# Mutating an antibody Fv against a Bacillota helix-turn-helix protein

The target is a helix-turn-helix protein from Bacillota.

Target sequence: MIQERKVHENVELIRVAKGVTKKYIADKLGLSLQGYRHIGNGAVSLDVERLKIIADALGEDVKIFFKSELTDEVINRINNSIHNK

Starting Fv, numbered sequentially along each chain: VH: EVQLQESGPSLVKPSQTLSLTCSVTGDSITSEAWSWIRKFPGNKLEYMGYIYDERVIFYHPSLKSRISITRDTSKNQHYLQLSSVTTEDTATYYCANEDGDYWGEGTLVTVSA VL: DIVLTQSPATLSVTPGDSVSLSCRASQSVSDNLHWYQQKSHESPRLLIKYASELQSGIPSRFSGSGSGTDFTLSINSVETEDFGMYFCQQLKDLPFTFGGGTKLEIK

Folding the sequences together gives this model.
């Protein structure tokens, strides 16, 4: 049984899967690199307005971050695209 | 504080599988992506791929049929396997963290008959 | 793949000179560009991250500038310890790529 992950964990999975830097996301949010790191690791709460900006920066529908199953489907799509050429 | 060390054989025969270990001390490998990079004779660097966890792994497209990057979180290690090697795979192999601020010392692997 | 072209291939200077090293990208990488130093028989050492951020522990004589496709690493008053290879790396798009390097050598 897949346990539901927190939103910030799903964000980090997609960011790394797409090879996007933490700095790129931090800039889109108007934050320092360390400011984003605290959001990514869950030390600072991720509000909905920031999540919308992150989703846009990552090129994904915001809804996928709320459901680990949807996040995993996106990861599978990314993996199939990269590995299949 | 954080230290990375590559280990494995320095000589591999053509058609064999090159296998290397990166041992990480001073931090947990579960906190970020970890990369393998190699430097060919002539100072050309190639980014080979990374692992974040078992779901999120990247392989350079030119290597994807021959490369495997895995990890063992209980040993705080990650591994590189490159199958069907040729002399063109002779290089110094490095492991590094996502941000590039920690690199291993590198290990020269020579592929020769 | 994003191609990074470093110039010059070799730069010969006397200690005390100030120098600039160029890295040009085949398409925009925004500020997703790192600079590394690599001396003989050593691993790469991160100098500048994200085009202009000086890495902790790196002397202030090193600085980086640029955005998009044109980047510069500057060394103000080169010291004897600075001789070696310099590489740029882009982290905008997978696969991440490195430039061909600039060798900084004593004149």
């Amino acid at each position: 049984m897949i346990q539901e992950r927190k939103v910030h964990e799903n964000v980090e999975l997609i960011r790394v899967a797409k090879g996007v830097t933490k700095k790129y996301i931090a800039d889109k949010l108007g934050l320092s690199l360390q400011g984003y790191r605290h959001i990514g690791n869950g030390a600072v709460s991720l509000d909905v307005e920031r999540l919308k900006i992150i989703a846009d920066a990552l090129g994904e529908d915001v809804k996928i971050f709320f459901k680990s199953e949807l996040t995993d489907e996106v990861i599978n799509r990314i993996n199939n695209s990269i590995h299949n050429k | 504080e954080v230290q990375l060390q590559e280990s494995g054989p320095s000589l591999v025969k053509p058609s064999q599988t090159l296998s290397l270990t990166c041992s990480v001390t001073g931090d947990s490998i579960t906190s970020e992506a970890w990369s393998w990079i190699r430097k060919f004779p002539g100072n050309k660097l190639e980014y080979m791929g990374y692992i974040y966890d078992e779901r999120v792994i990247f392989y350079h497209p030119s290597l994807k049929s021959r490369i495997s990057i895995t990890r063992d979180t209980s040993k705080n290690q990650h591994y590189l396997q490159l199958s069907s090697v040729t002399t063109e795979d002779t290089a110094t192999y490095y492991c590094a963290n996502e941000d590039g601020d920690y690199w291993g010392e590198g290990t020269l692997v020579t592929v020769s008959a | 793949d994003i191609v990074l072209t470093q110039s010059p291939a070799t730069l010969s200077v006397t200690p005390g000179d100030s120098v600039s090293l160029s890295c040009r990208a085949s398409q925009s990488v925004s500020d997703n560009l790192h600079w590394y130093q690599q001396k003989s028989h050593e691993s790469p050492r991160l100098l500048i991250k994200y085009a202009s951020e000086l890495q902790s522990g790196i002397p202030s004589r090193f600085s980086g500038s640029g955005s998009g496709t044109d980047f510069t690493l500057s060394i103000n008053s080169v010291e004897t310890e600075d001789f070696g290879m310099y590489f740029c790396q882009q982290l905008k798009d997978l696969p991440f790529t490195f430039g061909g390097g600039t060798k900084l050598e004593i004149k």

Every structure and binding outcome here is a computed prediction, and nothing has been measured.

## Light-chain N32D

Light-chain N32, in CDR-L1, hydrogen-bonds to the target's T21. With N32D, predicted affinity holds, and the starting design remains the baseline. The aspartate only grazes T21, so the original hydrogen bond seems to contribute little, or its loss is offset in some way the contacts don't show.

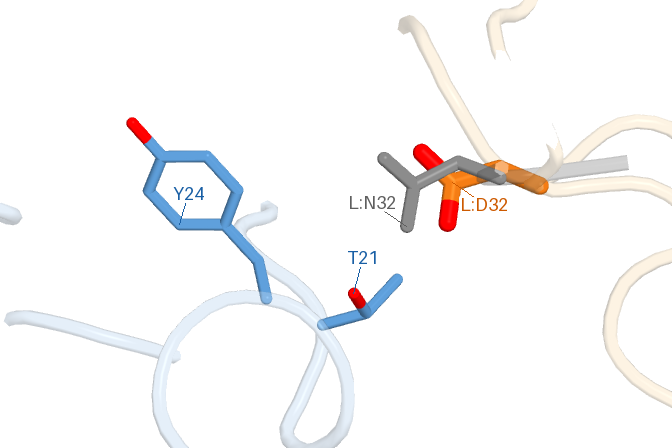
Light-chain N32D near target T21 and Y24, with the old side chain in gray, the new one in orange and target residues in blue. In every panel, a dashed line is a polar contact in that particular model; the text counts only contacts that most of the models share.

## Heavy-chain D99H

Heavy-chain D99, in CDR-H3, forms salt bridges with the target's K22 and R37. The D99H mutant loses predicted affinity and is dropped. Histidine rests against K22 and hydrogen-bonds to R37, but a mostly neutral ring is probably a poor substitute for a carboxylate between positive side chains.

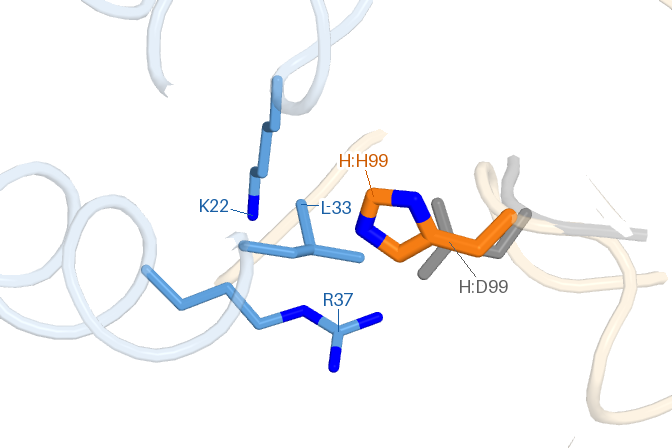
Heavy-chain D99H with target K22, L33 and R37.

## Heavy-chain R55I

Heavy-chain R55, in CDR-H2, makes a backbone hydrogen bond to the target's N79 and sits near the like charge of its R5. The R55I mutant is predicted to engage the target more strongly than the baseline, and becomes the new baseline.

Isoleucine keeps the backbone bond and adds contact with target I75. Nearby, heavy-chain Y52 picks up target E12, and heavy-chain D53 picks up target L13. The gain likely comes from trading charge repulsion for hydrophobic packing, which may let the loop settle closer.

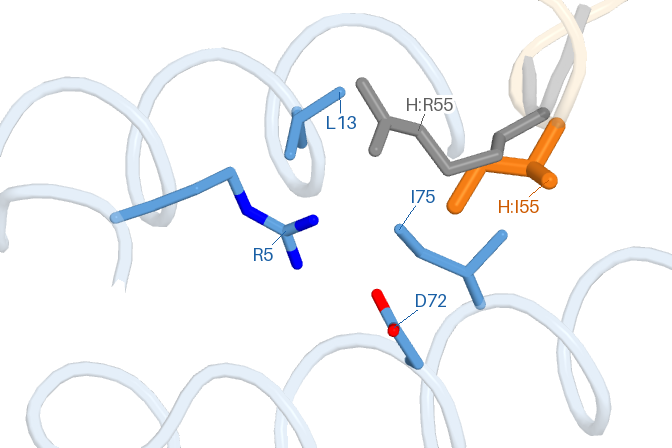
Heavy-chain R55I with target R5, L13, D72 and I75.

## Light-chain D31N

Light-chain D31, in CDR-L1, forms a salt bridge with the target's K23 but also lies near its negative D27. Carrying D31N, the Fv is expected to bind no differently, so D31 stays. Asparagine gives up the salt bridge and hydrogen-bonds to D27 instead. Removing an attraction and a repulsion together plausibly evens out.

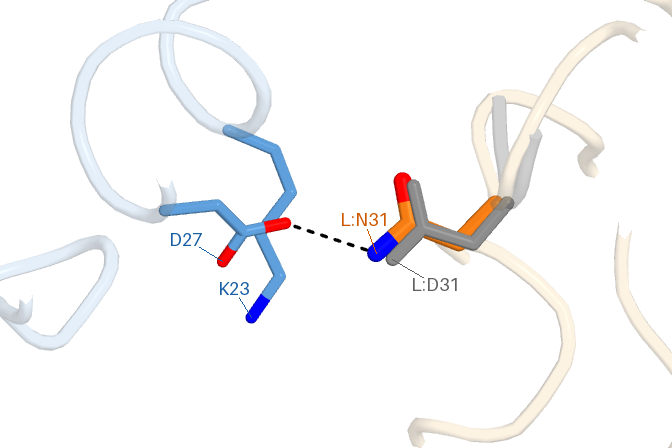
Light-chain D31N with target K23 and D27.

## Light-chain Y50W

Light-chain Y50, in CDR-L2, lies against the target's T21 and K23. With Y50W, the modelled interaction loses strength, and the baseline is unchanged. Tryptophan touches the same residues, but the hydrogen bond from light-chain N32 to T21 disappears. The larger ring may disturb the local fit, since losing that bond was tolerated in N32D.

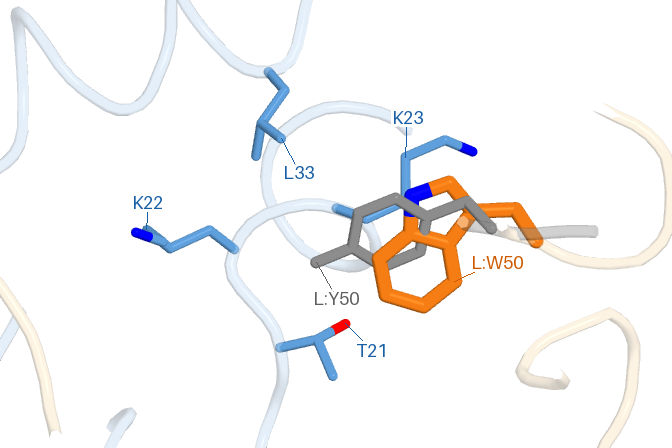
Light-chain Y50W with target T21, K22, K23 and L33.

## Heavy-chain D99Q

This mutation puts a neutral amide in place of heavy-chain D99, the acid paired with the target's K22 and R37. Against the baseline, D99Q comes out far worse in predicted binding and is discarded. Glutamine finds no lasting contact with the target. Together with the histidine result, this suggests that the position needs negative charge, and that polarity alone is not enough.

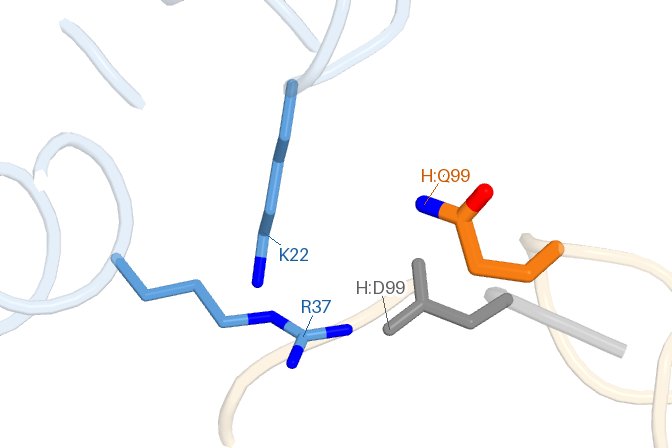
Heavy-chain D99Q with target K22 and R37.

## Light-chain Y50N

Here a small polar side chain replaces the light-chain Y50 ring that spans the target's T21 and K23. As a result of Y50N, predicted affinity falls sharply, so tyrosine stays. Asparagine still touches K23 but no longer reaches T21, and probably covers too little of this surface.

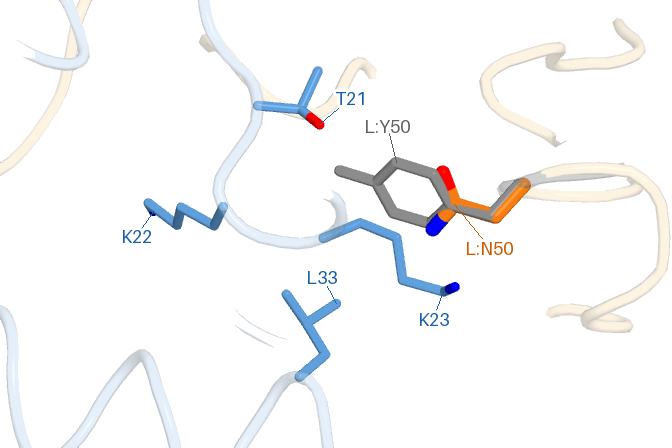
Light-chain Y50N with target T21, K22, K23 and L33.

## Light-chain L94R

Light-chain L94, in CDR-L3, rests against G19 in a target loop. The L94R mutant gains predicted affinity and becomes the baseline, carrying heavy-chain R55I with it.

Arginine hydrogen-bonds to the backbone of target A17 and K18 and lies along K18 and G19, although heavy-chain V56 loses a contact with target L13. A17 and K18 end a helix, where exposed carbonyls typically welcome a positive hydrogen-bond donor. That likely explains why arginine suits a spot beside a lysine.

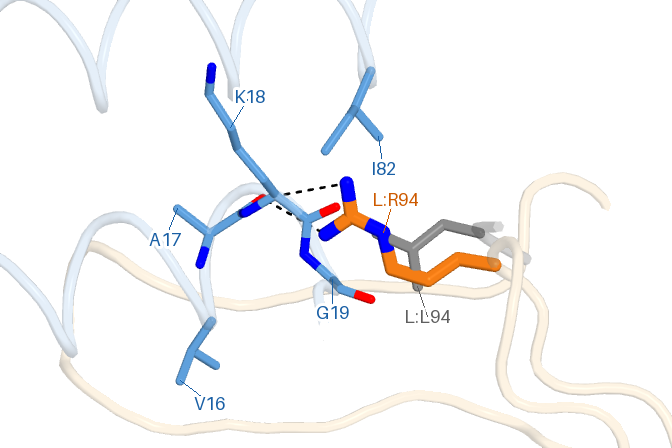
Light-chain L94R with target V16, A17, K18, G19 and I82.

## Light-chain N32Q

This mutation lengthens light-chain N32, the amide that hydrogen-bonds to the target's T21, by one methylene. The N32Q mutant is predicted to hold the target more tightly than the baseline, and the mutation is carried forward. Glutamine keeps the hydrogen bond and also nestles against T21. Since N32D was neutral, the benefit probably lies in the added reach and packing.

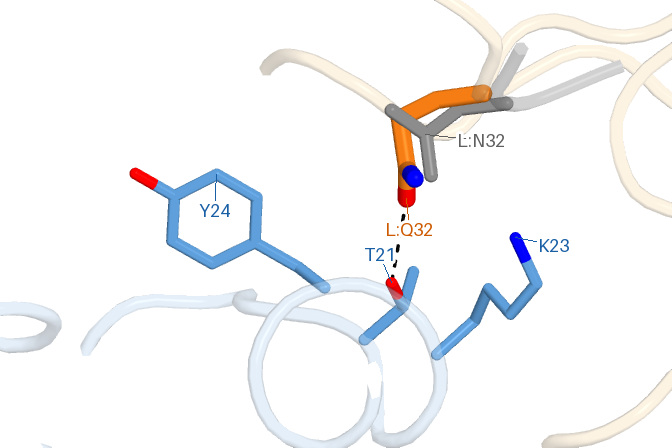
Light-chain N32Q with target T21, K23 and Y24.

## Light-chain E53S

Light-chain E53, in CDR-L2, forms a salt bridge with the target's K23. With E53S, the Fv is expected to bind about as well as the baseline, which keeps E53. Serine makes no persistent target contact, so this salt bridge looks dispensable, perhaps because light-chain D31 also pairs with K23.

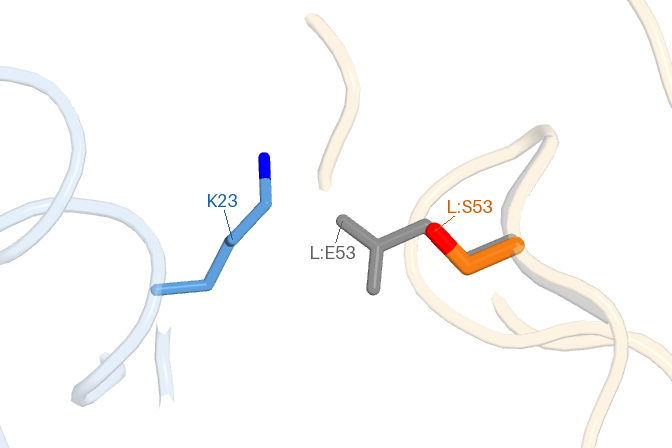
Light-chain E53S with target K23.

## Light-chain Y50L

Leucine offers an aliphatic replacement for light-chain Y50, whose ring contacts the target's T21 and K23. The modelled interaction of Y50L is much weaker than the baseline's, and the mutation is dropped. Only K23 remains in contact with the leucine, and light-chain D31 loses its salt bridge to that lysine. Across tryptophan, asparagine and leucine, the likely lesson is that tyrosine's size and flat shape matter more than hydrophobicity alone.

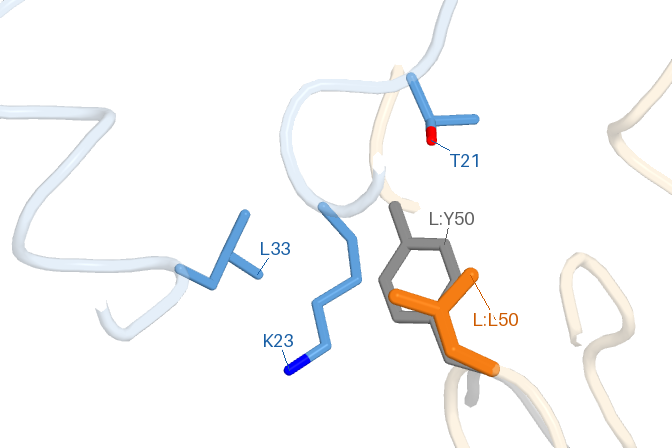
Light-chain Y50L with target T21, K23 and L33.

## Light-chain L91M

Light-chain L91, in CDR-L3, only brushes the target's G19 and T21. Compared with the baseline, L91M is worse in predicted binding and is not kept. Methionine brushes the same residues just as lightly, so the contacts don't explain the loss.

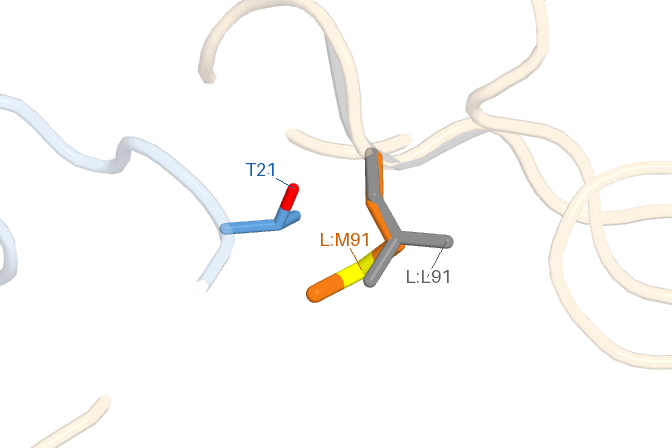
Light-chain L91M with target T21.

## Light-chain K49Q

Light-chain K49 is a framework residue in marginal contact with the target's L33. With K49Q, predicted affinity is about the same, and the baseline stands. Glutamine skims target L33 and R37, apparently too lightly for the change to matter.

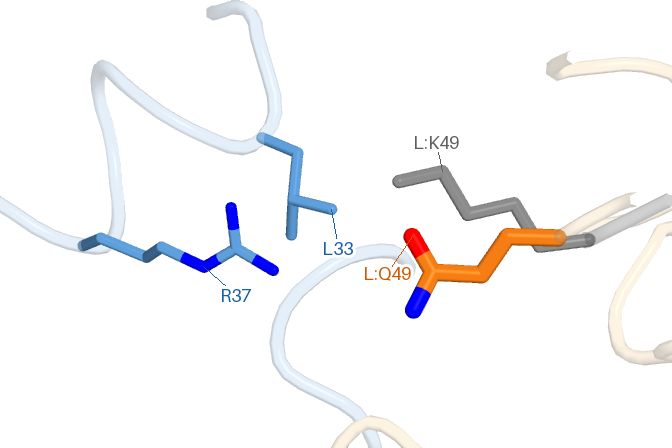
Light-chain K49Q with target L33 and R37.

## Light-chain R94Y

Light-chain R94 hydrogen-bonds to the backbone of the target's A17 and K18 and contacts K18 and G19. The R94Y mutant suffers a large loss of predicted affinity, so arginine stays. Tyrosine still touches G19 and bonds to the backbone of target V16, but the links to A17 and K18 are gone. A rigid, neutral ring probably cannot cap the helix end as arginine does, and neither could the original leucine.

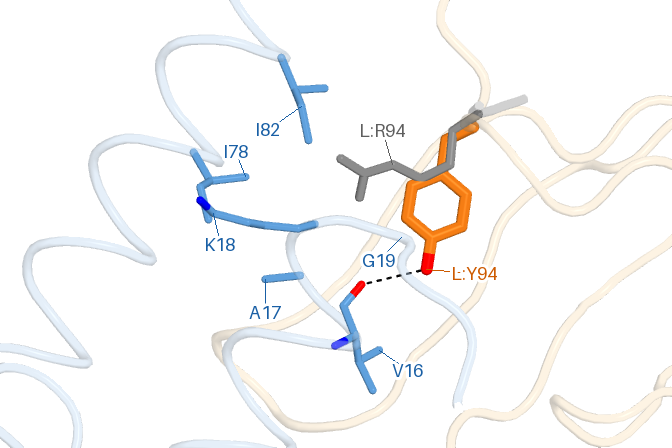
Light-chain R94Y with target V16, A17, K18, G19, I78 and I82.

## Heavy-chain Y52N

Heavy-chain Y52, in CDR-H2, lies across the target's E12, L13 and V16. The Y52N mutant is predicted to engage the target less strongly than the baseline and is set aside. Asparagine reaches only V16. Elsewhere, heavy-chain Y59 gains a backbone hydrogen bond to target H83 and light-chain Y50 meets target L33, but these apparently cannot make up for the lost cover on the helix.

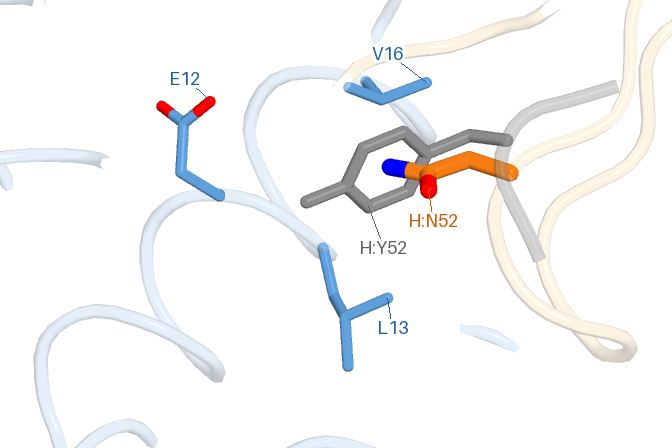
Heavy-chain Y52N with target E12, L13 and V16.

## Heavy-chain V56R

Heavy-chain V56, in CDR-H2, sits among the target's V16, A17 and I75. Carrying V56R, the Fv is expected to be a far weaker binder, so valine is retained. The mutant cannot be placed reliably on the target, which leaves no contacts to interpret. A long, charged side chain presumably fits badly in this hydrophobic spot.

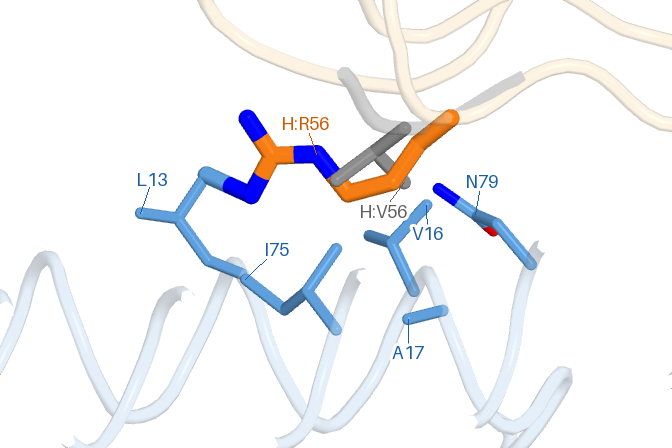
Heavy-chain V56R with target L13, V16, A17, I75 and N79.

## Heavy-chain Y50H

Heavy-chain Y50, in CDR-H2, leans on the target's V16 and hydrogen-bonds to its backbone. With Y50H, the modelled interaction weakens, and the baseline stays. Histidine hardly reaches V16, while heavy-chain Y52 loses target E12 and heavy-chain D53 loses target L13. Tyrosine's length and hydroxyl probably help seat the whole loop.

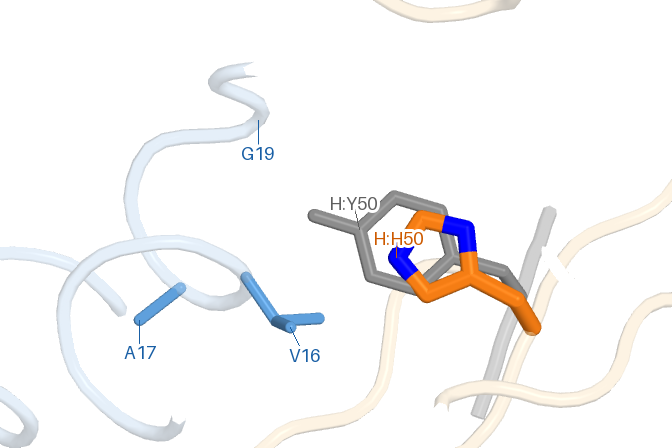
Heavy-chain Y50H with target V16, A17 and G19.

## The resulting design

The best design combines heavy-chain R55I with light-chain N32Q/L94R. It is predicted to bind far better than the starting Fv, and its interface is modelled with confidence.

Final sequence: VH: EVQLQESGPSLVKPSQTLSLTCSVTGDSITSEAWSWIRKFPGNKLEYMGYIYDEIVIFYHPSLKSRISITRDTSKNQHYLQLSSVTTEDTATYYCANEDGDYWGEGTLVTVSA VL: DIVLTQSPATLSVTPGDSVSLSCRASQSVSDQLHWYQQKSHESPRLLIKYASELQSGIPSRFSGSGSGTDFTLSINSVETEDFGMYFCQQLKDRPFTFGGGTKLEIK

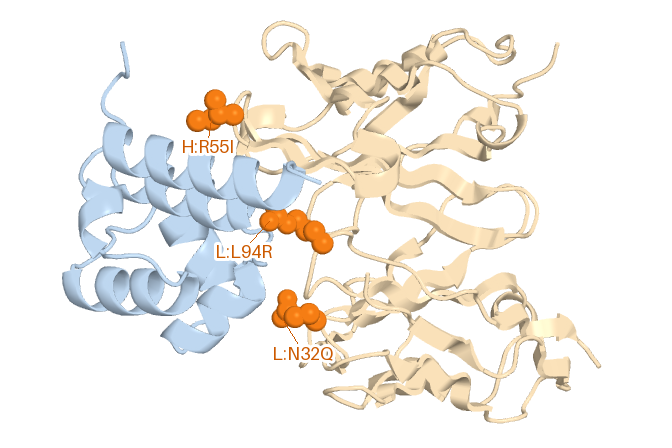
The whole final complex, with the target in pale blue, the binder in pale orange and the side chains that differ from the start as orange spheres.

## What this target wants from a binder

On the helical surface formed by target L13, V16, A17 and I75, the predictions favor aromatic and compact hydrophobic side chains: heavy-chain Y50, Y52, I55 and V56. They disfavor shorter replacements for those tyrosines and arginine at heavy-chain 55 or 56.

The target's K22 and R37 call for an acid at heavy-chain 99, where both neutral substitutes weaken predicted binding. Around target K23, light-chain D31 and E53 can each be neutralized without a predicted penalty, though they were never changed together. The same tolerance holds for light-chain K49Q.

At the helix end and loop from target A17 to T21, the predictions favor long hydrogen-bond donors: light-chain R94 for the exposed backbone and light-chain Q32 for T21. They also favor keeping light-chain Y50 across target T21 and K23, in preference to larger or smaller residues, and avoiding methionine at light-chain 91 and tyrosine at light-chain 94.